Engineer: The target is an Ltp family lipoprotein from Lactococcus lactis subsp. cremoris: MDGLTGNSLAQTKTAISYLYTGHMSKQGLYDQLTSEYGSQMTVDEANNAINRIDPLVNWNNLAILSAKSYRETGNLTGQALIDQLTSEYGSRFTPEQAQYGVLHIDDEVKSSAIWN

The starting binder is a nanobody, numbered sequentially along its chain: EVQLVESGGGLVQPGGSLRLSCAASGRTSSILSMAWFRQAPGQEREFVAGINLVEGITLYADSVRGRFTNSRDNSKNTLYLQMNSLRAEDTAVYYCAASKYAPNFGPVREEGFDYWGQGTLVTVSS

A model of the two together, with the target as the first chain:
Amino acid sequence: MDGLTGNSLAQTKTAISYLYTGHMSKQGLYDQLTSEYGSQMTVDEANNAINRIDPLVNWNNLAILSAKSYRETGNLTGQALIDQLTSEYGSRFTPEQAQYGVLHIDDEVKSSAIWN
Amino acid sequence: EVQLVESGGGLVQPGGSLRLSCAASGRTSSILSMAWFRQAPGQEREFVAGINLVEGITLYADSVRGRFTNSRDNSKNTLYLQMNSLRAEDTAVYYCAASKYAPNFGPVREEGFDYWGQGTLVTVSS
């Protein structure tokens, strides 16, 4: 964020907003930013926005937050929850991130924990 | 099994409005996303609007953004499509679709939706 201006700042803010509102995986965030039904960024724009925040984001904690949402609102447990978290038609977390999210699903994790 | 029933289609003048409804029944607790698609004569079916029912994120095709609004009634598992400022090119059969997955909004593709309604016809004509 610091030192960014214009389109780069707006694009990075958009990416951050999706992490808070959608608890997205890295691949899911890329999909949302480049989608013609979403943010319509070019490949380079989306990659640049993600690269700026990637080292600062705790993707495992996003997997926890996402798992909590799908259990609480989606009524998913067990393998169905893992399938939602990993499916190309779903959240697209890595299998390791999904396993981490489910293993720690009862941990107290605040929204601010999406950052390292 | 999930059944989807669309309603609210009809004939409307350009510039007019319609509200489509999609009522979901059956094993609806397994539904994590819903969407509207449409198919005009001689065209491929295309995505119109969608919603992730868990995270609440909505998507719109560029051709309808700002004119159409998705919403839902949580108590009835009903998805609505409010269509304003209708144009002749909005003429199509509108289909409701539902998925056991909630997509993270990359390419929205028909193959990701498990259940489909029969469609409701919207005709925009003077």

Where is the site?

Analyst: It spans target helices bearing Gly22, Gln32, Tyr70 and Gln84, and loops bearing His23, Tyr37 and Tyr89. All structures and binding outcomes here are computer predictions, not measurements.

Engineer: Good or bad for binding: Glu55Gly, in the binder's CDR2?

Analyst: Very bad, by prediction. Glu55 rests against target Gly22 and hydrogen-bonds to His23. With glycine, no reliable pose emerges, which suggests this spot needs a substantial side chain.

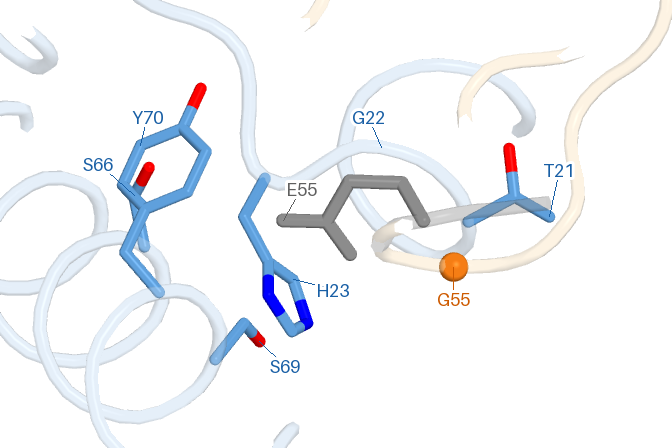
Glu55Gly near target Gly22 and His23, with the old side chain gray, the new one orange and target residues blue. Throughout, dashed lines are the polar contacts of just the one model drawn; the text goes by what most predictions agree on, which may be fewer bonds.

Engineer: Is the Phe105Ala variant, in CDR3, a weaker or stronger partner?

Analyst: Stronger, the model suggests. Alanine keeps the ring's contact with target Gln32 and adds Asp31. Binder Tyr60 gains a backbone hydrogen bond with target Tyr37, while binder Glu111 leaves target Tyr89. A smaller residue may seat more easily. This becomes the reference, the best design so far, on which edits build.

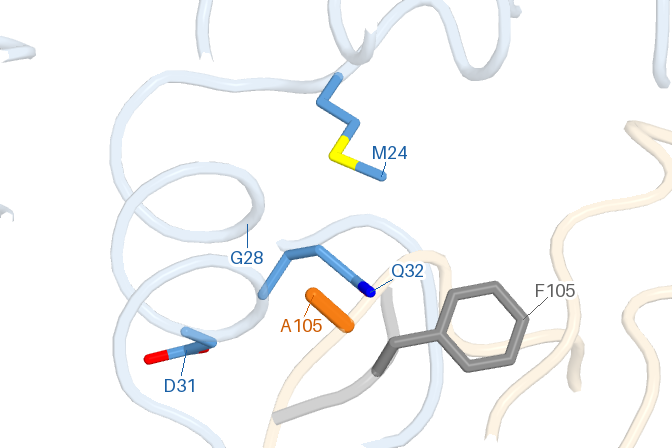
Phe105Ala beside target Asp31 and Gln32.

Engineer: What is the expected affinity change for Tyr101Phe, in CDR3?

Analyst: An increase, so it joins the reference. Either ring lies against target Asp83, Gln84, Ser87 and Tyr89, and binder Asn104 now reaches target Gly28. Perhaps the hydroxyl gives up water without gaining a partner.

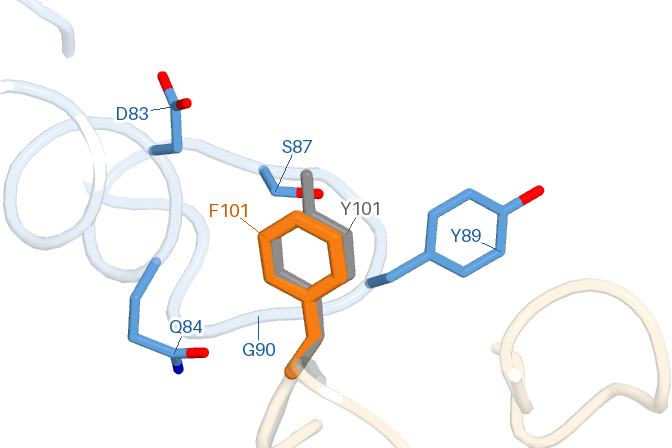
Tyr101Phe with target Asp83, Gln84, Ser87 and Tyr89.

Engineer: Does binding get worse or better with Val108Leu, in CDR3?

Analyst: Worse, as modelled. Both side chains meet target Tyr37, but binder Ile57 loses target Tyr18 and Met24. The longer leucine may nudge the nanobody out of position.

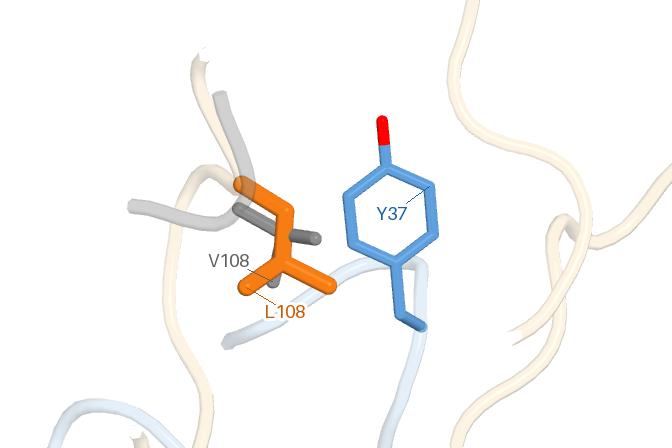
Val108Leu beside target Tyr37.

Engineer: Would Leu53Arg + Glu55Pro + Ala102Pro, across CDR2 and CDR3, tighten or loosen the grip?

Analyst: Loosen it greatly, with no dependable pose predicted. In the reference, Leu53 grazes target Thr73, Glu55 hydrogen-bonds to target His23 and Ser69, and Ala102 touches target Tyr70 while its backbone bonds to Gln84. Proline restricts the backbone and lacks an amide hydrogen, which could disrupt either loop, but no edit can be singled out.

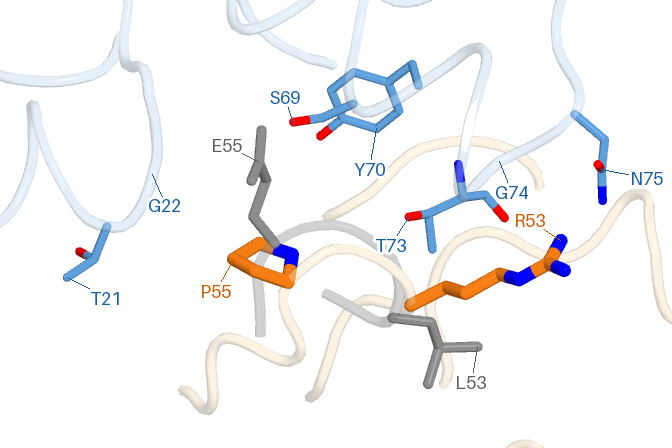
Leu53Arg + Glu55Pro, overlaid on the earlier pose, near target Gly22, Ser69 and Thr73.

Engineer: Good or bad for binding: Glu55Leu + Phe101Ile?

Analyst: Very bad in the model. Leu55 loses glutamate's hydrogen bonds and only skims target Gly22, Ser69 and Tyr70. Ile101 keeps target Gln84 and Tyr89 but drops Asp83 and Ser87. These branched chains seem to cover the surface poorly, though either could be responsible.

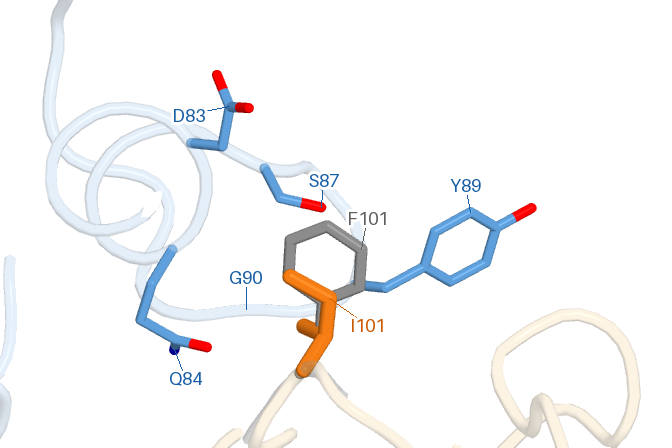
Phe101Ile with target Asp83, Gln84, Ser87 and Tyr89.

Engineer: Is the CDR3 variant Ala102Trp + Pro103Ala a weaker or stronger partner?

Analyst: Far weaker, by prediction. Ala102 sits against target Tyr70 and Gln84, with Pro103 brushing Tyr89 and Gly90, whereas the variant cannot be placed with confidence. Tryptophan may not fit, though losing proline's stiffness could also matter.

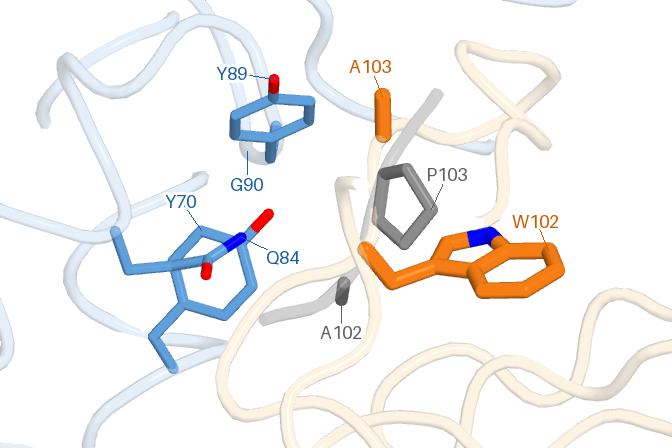
Ala102Trp + Pro103Ala near target Tyr70, Gln84 and Tyr89.

Engineer: What affinity change is expected for Ala102Ser alone?

Analyst: A large decrease. Serine keeps both the contact with target Tyr70 and the backbone bond to Gln84, while binder Ile57 loses target Tyr18. That hardly explains so big a drop. Possibly even a hydroxyl is too bulky or polar here.

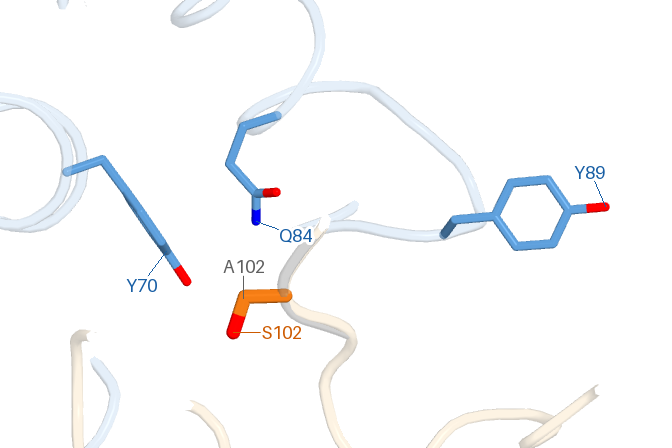
Ala102Ser beside target Tyr70 and Gln84.

Engineer: Does binding get worse or better with Leu32Val + Leu53Asn?

Analyst: Much worse, as computed. Leu32, in CDR1, reaches target Tyr70, Gly74, Leu76 and Gln84, but the shorter valine retains only Leu76. Binder position 53 stays at the edge of target Thr73, and Glu55 loses its bond to target Ser69. Lost CDR1 packing is a plausible cause, though it is not isolated.

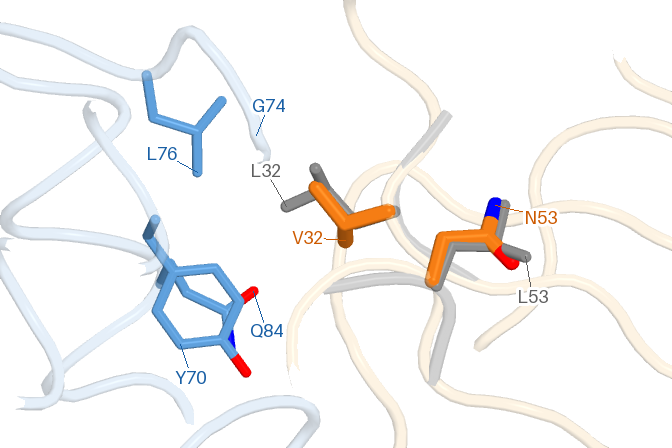
Leu32Val + Leu53Asn with target Tyr70, Gly74, Leu76 and Gln84.

Engineer: Would Ile57Gln + Ala105Thr tighten or loosen the grip?

Analyst: Loosen it sharply, the model predicts. Ile57, in CDR2, covers target Tyr18, Thr21, Gly22 and Met24, whereas polar glutamine just grazes Thr21. Thr105 meets target Gly28 and Asp31 but loses alanine's backbone bonds to Gln32 and Ser35. Either loss could matter.

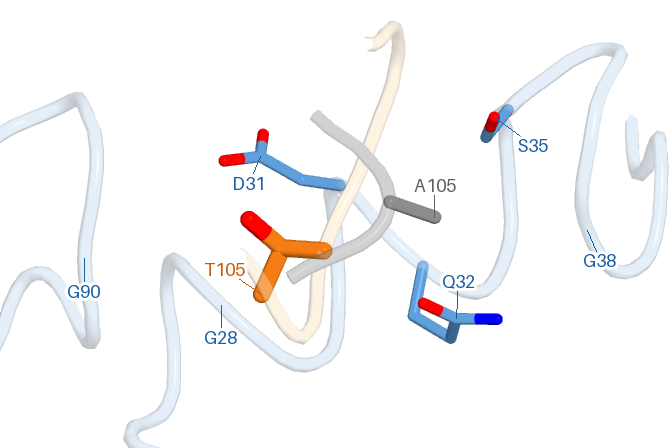
Ala105Thr near target Gly28, Asp31, Gln32 and Ser35.

Engineer: Good or bad for binding: Leu59Met, in CDR2?

Analyst: Neither, by prediction, so the reference keeps leucine. Flexible methionine retains target Tyr37 and adds Gln32 and Gly38, but binder Ala105 loses its backbone bond to target Ser35. The changes may cancel.

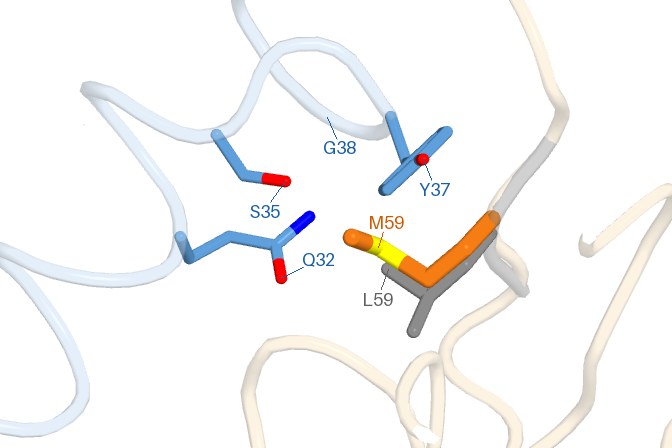
Leu59Met with target Gln32, Tyr37 and Gly38.

Engineer: Is Glu55Phe + Pro103Leu + Pro107Ser a weaker or stronger partner?

Analyst: Stronger in the model, making it the reference. Phe55 gives up hydrogen bonds but lays its ring across target Gly22, His23, Ser69 and Tyr70. Both CDR3 prolines hardly engage the target, while their replacements meet its Tyr89, and Ser107 bonds to its Glu88 backbone. Binder Asn104 gains bonds to the target backbone, although Asn52 loses its bond to target Tyr70. Broader packing and a freer loop may both contribute.

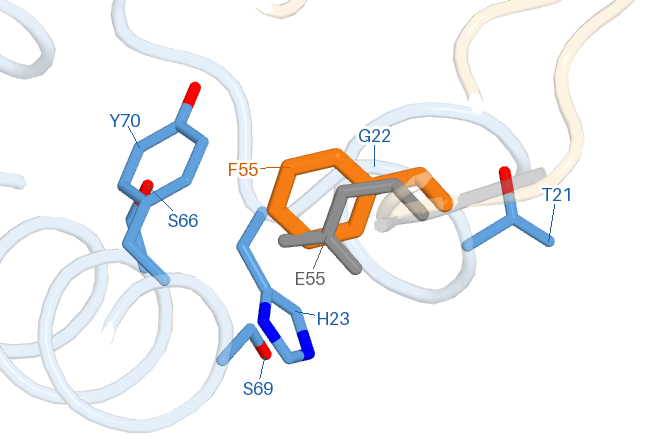
Glu55Phe with target Gly22, His23, Ser69 and Tyr70.

Engineer: What is the expected affinity change for Val54Ser + Ala102Glu + Ala105Lys?

Analyst: A steep decrease. In CDR2, Ser54 trades target Ser69 for Thr73. Glu102 hydrogen-bonds to target Tyr70 but loses the backbone bond to Gln84, and Lys105 abandons target Gln32 and Ser35 for Asp31. Long, charged chains may crowd spots suited to small ones, but the edits' effects cannot be separated.

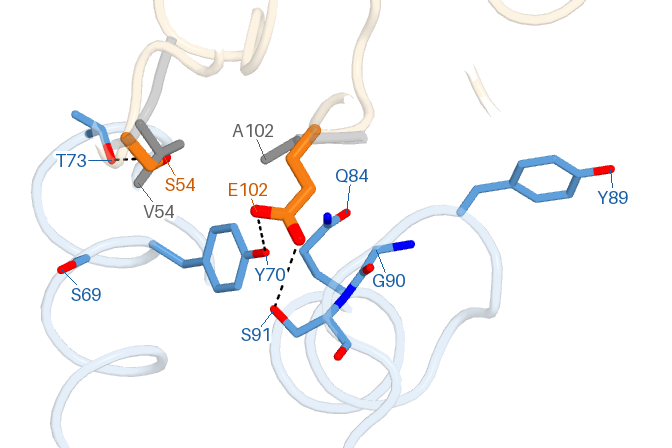
Val54Ser + Ala102Glu near target Ser69, Tyr70, Thr73 and Gln84.

Engineer: Does binding get worse or better with Ser99Gly + Ala102Gly, in CDR3?

Analyst: Better, as predicted, and both enter the reference. Position 99 has no lasting target contact before or after. Gly102 gives up alanine's contact with target Tyr70 but keeps the backbone bond to Gln84. Binder Leu32 and Asn52 regain target Tyr70, and Phe101 regains target Asp83. Extra room or flexibility from either glycine may let the loops settle.

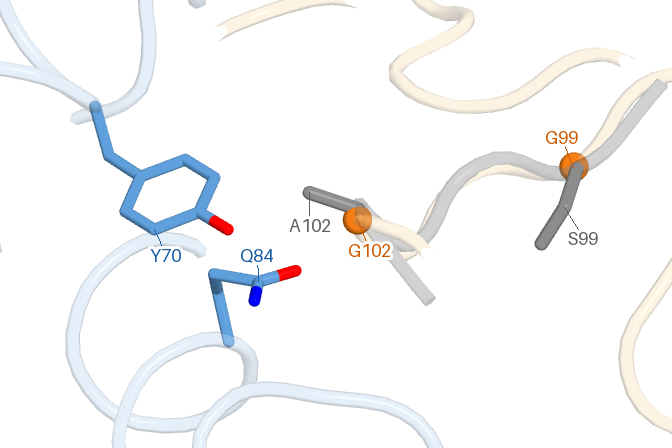
Ser99Gly + Ala102Gly with target Tyr70 and Gln84.

Engineer: Would Ala105Phe tighten or loosen the grip?

Analyst: Loosen it, by prediction. The ring touches target Met24 and Gln32, and the backbone bond to target Ser35 passes to binder Gly106. Binder Ser107 and Arg109 lose contacts with target Tyr89, and Asn104 loses its bond to target Gly90. The bulk seems to displace CDR3.

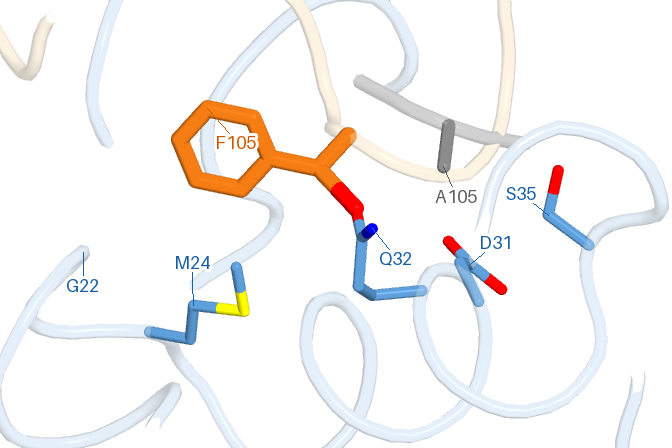
Ala105Phe near target Met24, Gln32 and Ser35.

Engineer: Which design is best overall?

Analyst: The one carrying Glu55Phe + Ser99Gly + Tyr101Phe + Ala102Gly + Pro103Leu + Phe105Ala + Pro107Ser. It is predicted to bind far better than the start, with a confidently modelled interface.

Its sequence is: EVQLVESGGGLVQPGGSLRLSCAASGRTSSILSMAWFRQAPGQEREFVAGINLVFGITLYADSVRGRFTNSRDNSKNTLYLQMNSLRAEDTAVYYCAAGKFGLNAGSVREEGFDYWGQGTLVTVSS

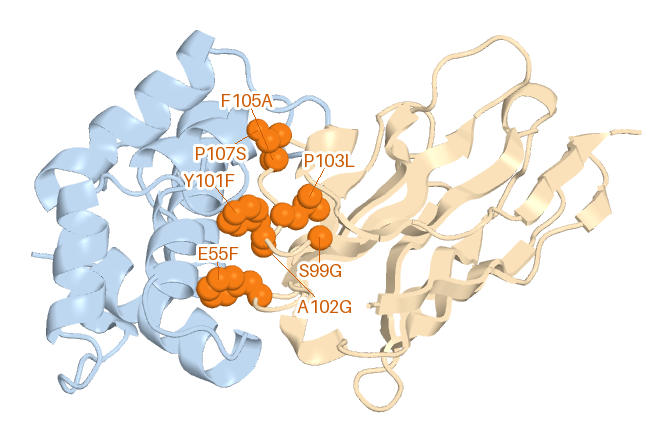
The final complex, target pale blue and binder pale orange, with side chains that differ from the start as orange spheres.

Engineer: What does this target want from a binder?

Analyst: The predictions favor phenylalanine at binder position 101, against target Gln84 and Tyr89, and small residues at 102 and 105, whose backbones bond to target Gln84 and Ser35. Phe55, Leu103 and Ser107 are favored as a set, as are Gly99 and Gly102. The favored design keeps nonpolar Leu32 by target Leu76, Ile57 by target Tyr18, and Leu59 and Val108 around target Tyr37.

They argue against glycine at 55, serine at 102, phenylalanine at 105 and leucine at 108. Larger residues at 102 also look risky, though that evidence comes only from combined edits.